Design review of a minibinder against a lichenan-specific IIA component

The surface this binder covers is a long helical face of the lichenan-specific phosphotransferase enzyme IIA component from Bacillota. Methionines, isoleucines and aromatic rings run along it, bordered by charged and polar side chains. Every structure and outcome here is computed, with a score for the predicted interface standing in for experiment.

Target sequence: MSIETISMQLIVNSGDAKSQAMEAIQSAKNGKIAEARAQIDKAGEYLTEAHRFQTEIIQEEADGNIKNMSVLLAHAQDHLMSAIMIIDIAKEFIDLYEKFFKNKEEGK

Starting binder, 91 residues: SKEEALRLLDEIDRQGRALLAAIKAATAAGDNDPASDAYWAFMLIELIRKAFTALEQAEEVGDEEVWDRLEKVMGLLVDVAWRYYERRRAQ

Co-folded model of the target and the binder:
Amino acid sequence: MSIETISMQLIVNSGDAKSQAMEAIQSAKNGKIAEARAQIDKAGEYLTEAHRFQTEIIQEEADGNIKNMSVLLAHAQDHLMSAIMIIDIAKEFIDLYEKFFKNKEEGK
Amino acid sequence: SKEEALRLLDEIDRQGRALLAAIKAATAAGDNDPASDAYWAFMLIELIRKAFTALEQAEEVGDEEVWDRLEKVMGLLVDVAWRYYERRRAQ
């Protein structure tokens, strides 16, 4: 698999992870906390795939097979880091809405 | 606290506007990969909008724990915006 293909797979899986995390926030806002957490689990699966492609890049670099680092590769790694951060934010949104709706149930 | 969450929200709004302006300027000059930067900027803006929505809901029903959790969300958003901004400036 070429470095370009690995980079695109990293970007795609990171993007899918981010999309699931954003959907989880919306589910939590609507009171669907269990659905939101399932969507975060799915985001984690996409993140695991993105990490696998990053590991391939690290192995190719260690083997001396990376001839030219591209702007695409740098952006692919940015996408992975942003996906990690967005998932963390989404988890905090879920905790916030879980408490918010619990307060409403108790008449607070 | 509510006060701290509101201060962080002001910072996030300022950072988000500055980031968007920088992306627009770089795109107009032809200096970047606009698809990647634009996508990231729109994701951050959507998170900021969701944070504003959560703020409005916290004012209706929130207690100290809801405000503390909102503050944590805001703090993470500041960290994300700042890390992206710093990376762009270092390039």

The binder lays its second and third helices along this face. Its L47, K50, L70, V73, L76, L77 and V80 cover a hydrophobic strip formed by target M22, I25, M85, I89, F93 and L96. Along one edge, binder E65, R69, K72 and R87 form salt bridges with target K99, D95, E92 and D78, respectively. All edits are to the binder, and each mutant is built on and compared with the current lead, initially this starting design.

The first mutant, D33S with V61T, is computed to be unfavorable. Loop residue D33 only grazes target H75, and serine makes no lasting contact. On helix 2, V61 rests against target F100 and K104, while threonine keeps only F100. A more polar side chain may suit that ring less well, but the loop edit could equally be responsible.

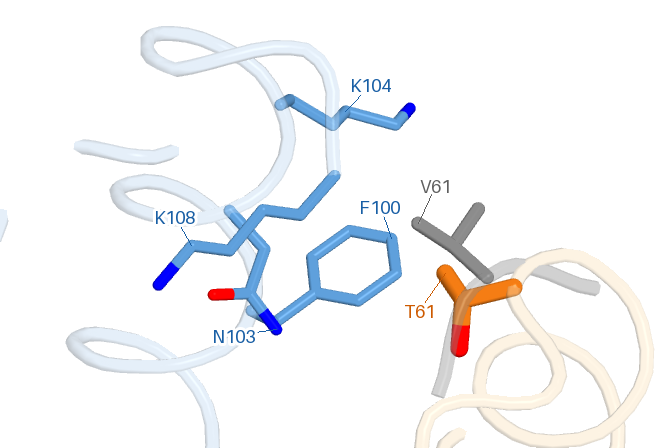
V61T near target F100, N103 and K104, with the old side chain in gray, the new one in orange and target residues in blue. In every panel, a dashed line is a polar contact in that particular model; only those that persist from model to model count as bonds in the text.

D37N with V73T is inferior by the score. Position 37 has no steady hold on the target in either form. On helix 3, threonine touches target E92 and F93 just as valine does, but it brings a hydroxyl into a largely nonpolar spot, a plausible cost. Binder A54 also loses contact with target L96.

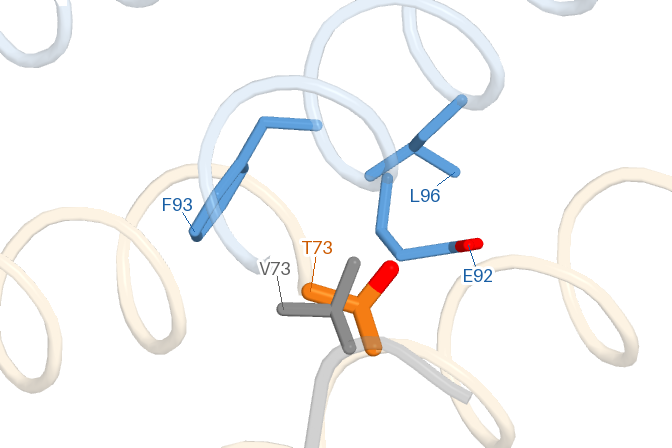
V73T beside target E92, F93 and L96.

With M43E and T53E, both on helix 2, the design is expected to be a stronger binder. M43 lies against target K18, M22 and I86; glutamate gives up M22 but forms a salt bridge with K18. T53 scarcely reaches target K29, whereas E53 pairs with it. Matching two lysines with acids probably explains the gain, though the edits' shares cannot be separated. This mutant becomes the current lead.

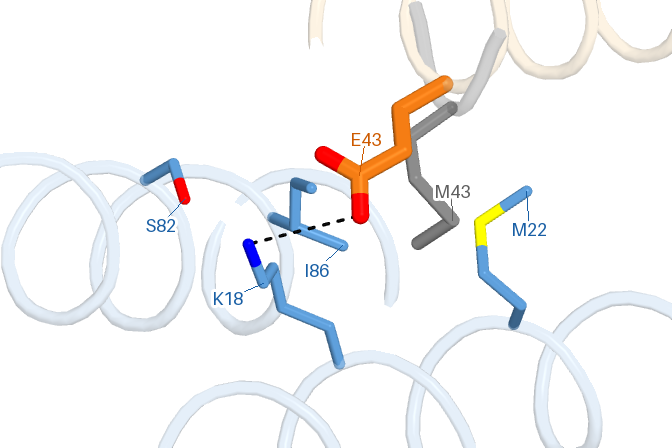
M43E among target K18, M22, S82 and I86.

Combining E43W with K72H gives a result computed to be unfavorable. Tryptophan restores contact with target M22 but forfeits the salt bridge to K18. Histidine at 72 still touches target E92, though it is mostly uncharged and a poorer partner for an acid than lysine. Both edits remove a charge that complements the target, which may outweigh the added packing.

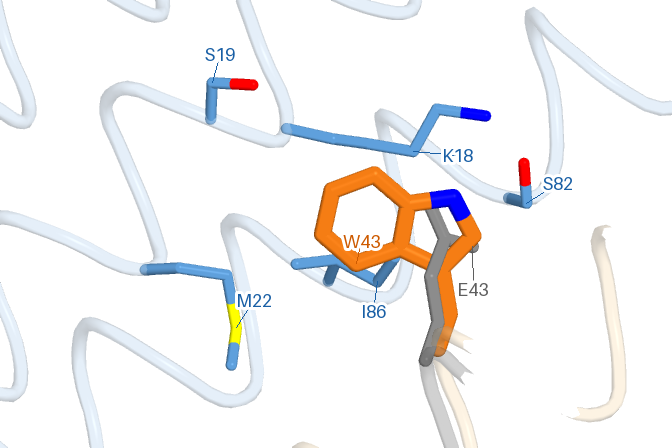
E43W with target K18, M22 and I86.

E46W with A51F scores about level with the current lead. E46 hardly meets target M22, while tryptophan settles against M22 and I25. Position 51 stays at the margin of target F93 despite its new ring. Binder L47 exchanges M22 for I86, so the added bulk may simply redistribute packing. Neither edit is kept.

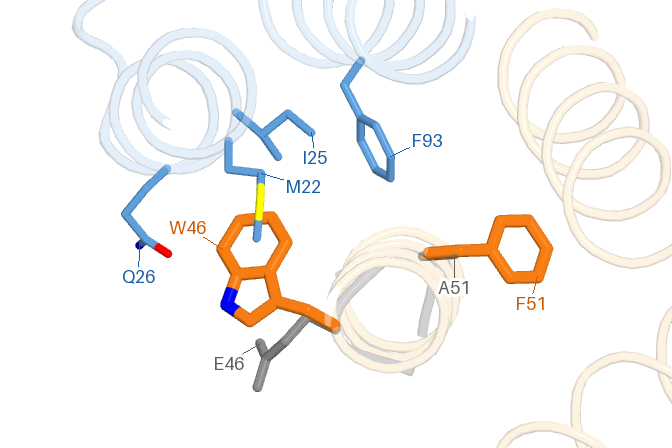
E46W and A51F near target M22, I25, Q26 and F93.

The pair W40H and R83K is computed to be neutral. The smaller histidine largely withdraws from target D78 and S82, which tryptophan covers, and binder Y84 gains a hydrogen bond to S82. Lysine at 83 keeps target M85 but lets go of M81. Neither large side chain seems essential, and the current lead stands.

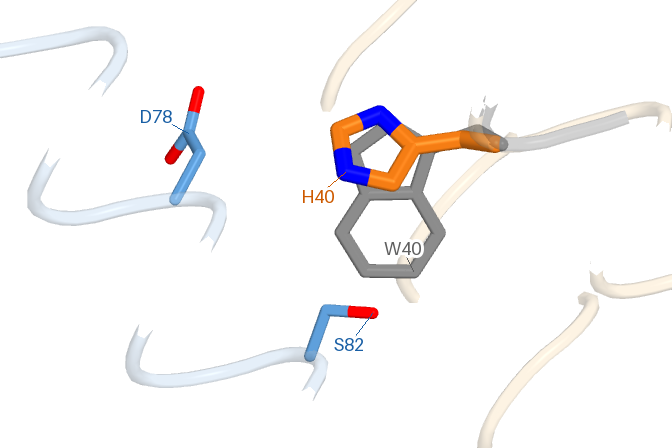
W40H next to target D78 and S82.

A mutant carrying W40E and V73K is expected to be a much weaker binder. The prediction finds no reliable placement for it, so its contacts are unknown. In the current lead, W40 lies on target D78 and S82, and V73 on E92 and F93. An acid beside D78 could be repelled, and a lysine against F93 could bury a charge.

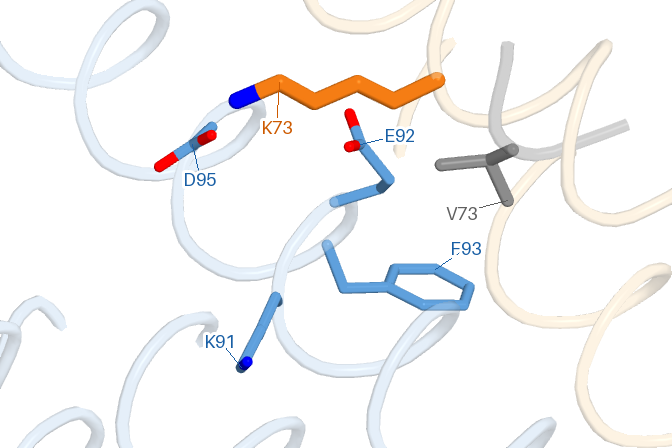
V73K laid onto the earlier design's pose, near target E92, F93 and D95.

L76Y with D79F, both on helix 3, is inferior by the score. L76 contacts target I89 and E92; tyrosine keeps I89 and trades E92 for D88, to which it hydrogen-bonds. Binder D79 only brushes target M85, and phenylalanine finds no steady partner. The new hydrogen bond may not pay for an exposed ring and the loss of binder D63's salt bridge to target K99.

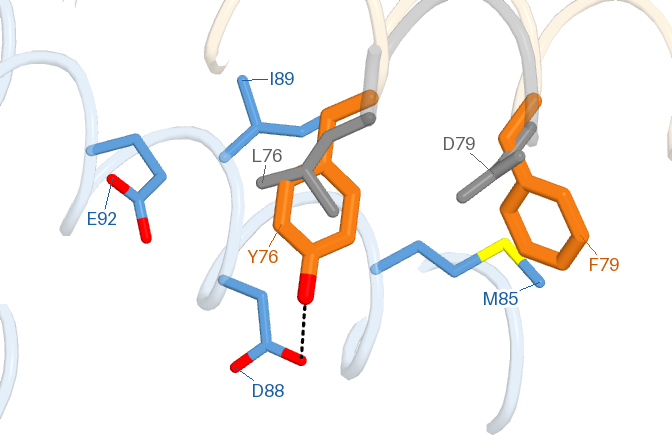
L76Y and D79F beside target M85, D88, I89 and E92.

The double edit K50F and A54I is computed to be unfavorable. Phenylalanine retains the lysine's contacts with target M22, I25 and F93 and adds Q26. Isoleucine reaches target F93, L96, Y97 and F100, where alanine makes only glancing contact. Yet binder D63, L76 and R83 lose interactions with target N103, E92 and M85, suggesting that the extra bulk shifts how the helices sit.

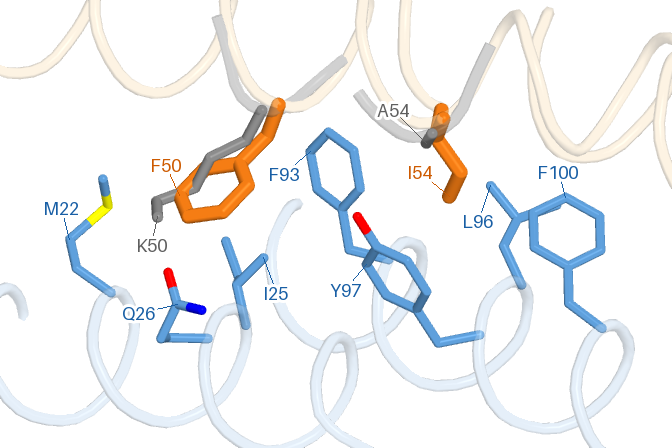
K50F and A54I facing target M22, I25, F93, L96, Y97 and F100.

V73M together with D79Y is expected to be a weaker binder. Methionine touches the same target residues as valine, E92 and F93, and tyrosine now reaches target M85, which aspartate nearly misses. Binder L76 loses target E92, while contacts appear around F100. These changes do not clearly explain the decline.

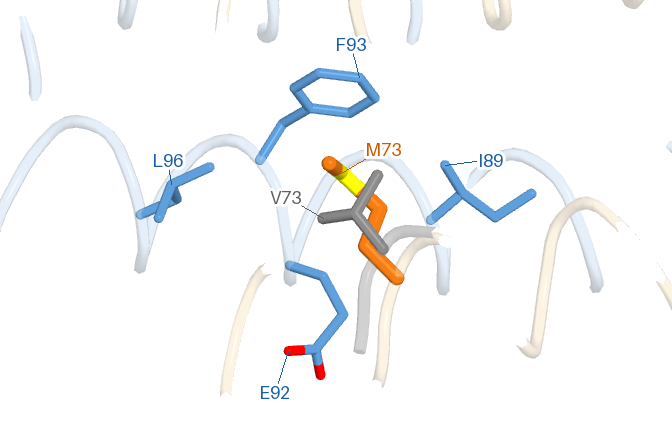
V73M among target I89, E92, F93 and L96.

Shortening two acids, E53D and E65D, leaves the score essentially unchanged. D53 preserves the salt bridge to target K29, so either length can reach it. D65 still touches target K99 but no longer forms a salt bridge, a loss that new packing around target F100 may offset. The glutamates stay.

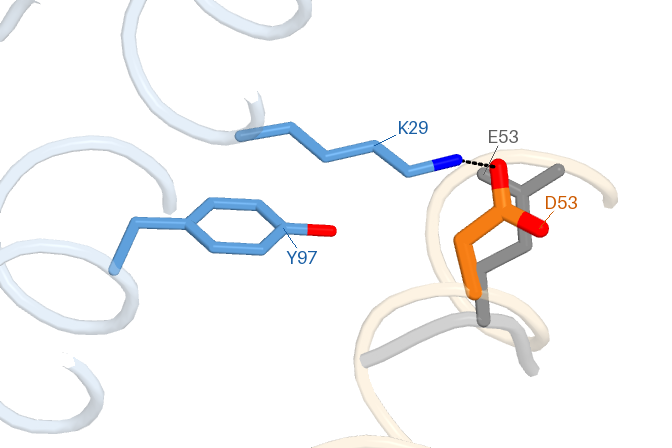
E53D near target K29 and Y97.

S36D with W40F, near the start of helix 2, is superior by the score. S36 sits at the fringe of target H75, whereas aspartate presses against it and hydrogen-bonds to both H75 and H79. Phenylalanine keeps the tryptophan's contacts with target D78 and S82 and adds H79. Engaging the histidines appears to outweigh D36's closeness to the like charge of target D78, though neither edit is tested alone. Both pass into the current lead.

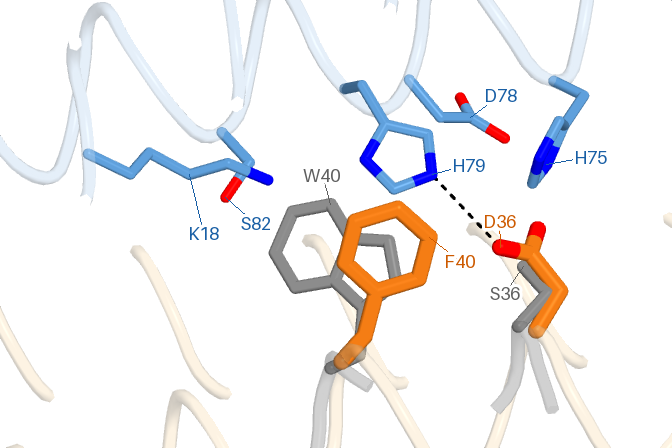
W40F and S36D with target K18, H75, D78, H79 and S82.

A54L with V73K is computed to be strongly unfavorable. No trustworthy complex emerges, so new contacts cannot be read. In the current lead, A54 lies just short of target F93, L96 and Y97, and V73 rests on E92 and F93. Both V73K mutants lose their placement, which points to the lysine: nearby E92 apparently cannot compensate for a charge against F93.

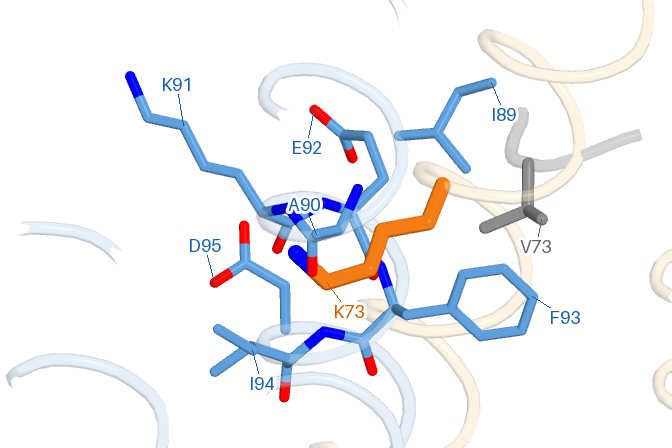
V73K laid onto the earlier design's pose, near target I89, E92 and F93.

F40Y with V61S is neither superior nor inferior by the score. Tyrosine sits more loosely than phenylalanine on target D78, H79 and S82. Serine gives up V61's packing on target F100 and its backbone hydrogen bond to N103. These contacts seem dispensable in this combination, but the edits bring no gain and are dropped.

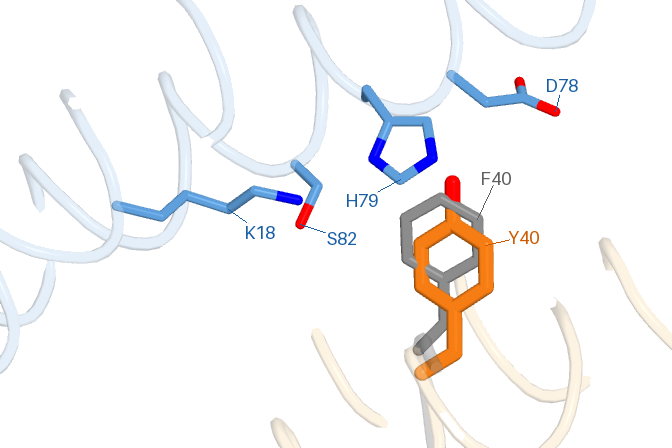
F40Y beside target K18, D78, H79 and S82.

Introducing L47V and R83L yields what is expected to be a weaker binder. L47 spans target M22, I86 and I89, while the shorter valine reaches only M22, and binder L77 loses I89 as well. Leucine at 83 keeps the arginine's contact with target M85 and adds M81. Thinner coverage of the central isoleucines is the likelier cause, although losing the arginine's charge may also matter.

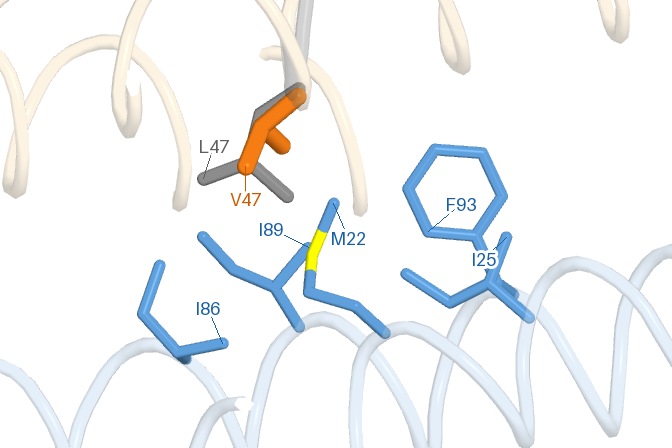
L47V facing target M22, I86 and I89.

E43Y with V80T is computed to be unfavorable. Tyrosine lies on target K18, M22 and I86 but surrenders the glutamate's salt bridge to K18 and hydrogen bond to S82. Neighboring binder residues Y39 and F40 lose packing too. Threonine keeps V80's contacts with target M85 and I89 while placing a hydroxyl between them. Either mismatch could contribute, and the result agrees with E43W in favoring an acid over a ring.

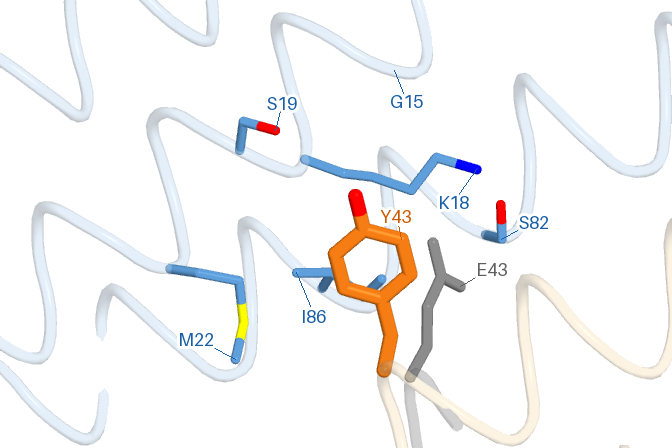
E43Y among target K18, M22, S82 and I86.

The mutant with D36G and A54L is inferior by the score. Glycine abandons the hydrogen bonds to target H75 and H79 and may loosen the helix. Leucine reaches target F93, L96, Y97 and F100, which alanine at most skims, but binder D63 and R69 lose contacts with target N103 and D95. As with A54I, filling this space does not offset the accompanying changes. The placement survives here, further implicating V73K where it did not.

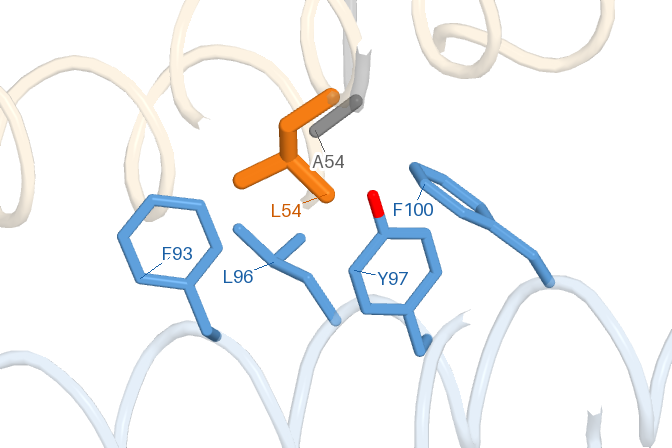
A54L against target F93, L96, Y97 and F100.

The best design overall carries S36D, W40F, M43E and T53E. It is far superior to the start by the score, and its interface is predicted with confidence.

Final binder: SKEEALRLLDEIDRQGRALLAAIKAATAAGDNDPADDAYFAFELIELIRKAFEALEQAEEVGDEEVWDRLEKVMGLLVDVAWRYYERRRAQ

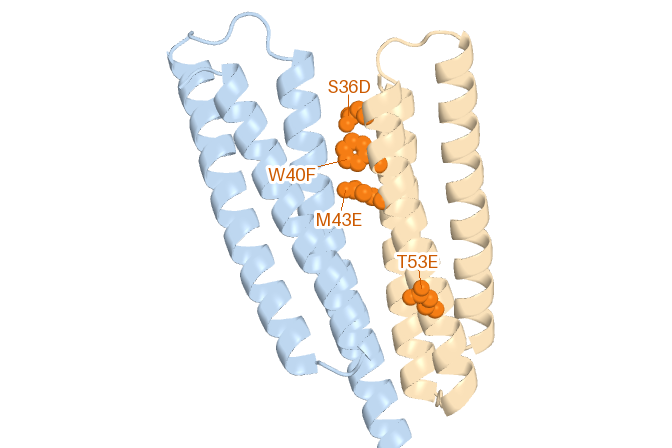
The whole final complex, with the target in pale blue, the binder in pale orange and side chains that differ from the start as orange spheres.

For this target, the predictions favor a snug nonpolar center bordered by well-matched polar groups, with the caveat that every mutant changes two positions. Binder L47 has the reach to cover target M22, I86 and I89, and valines at 73 and 80 suit F93, M85 and I89. Binder K50, L70, L76 and L77 complete that center. At the border, the predictions favor acids on the binder: D36 for target H75 and H79, E43 for K18, and either glutamate or aspartate at 53 for K29. Phenylalanine at binder position 40 fits over target D78, H79 and S82, though other rings are tolerated. Binder R69, K72 and R87 supply positive partners for target D95, E92 and D78.

The predictions argue most strongly against lysine at binder position 73. They also disfavor mutants with threonine at 73 or 80, a shorter residue at 47, a ring at 43 or 79, or more bulk at 54. On this face, the computed gains accompany new salt bridges and hydrogen bonds at the edges, while larger hydrophobic side chains add contacts without improving the score.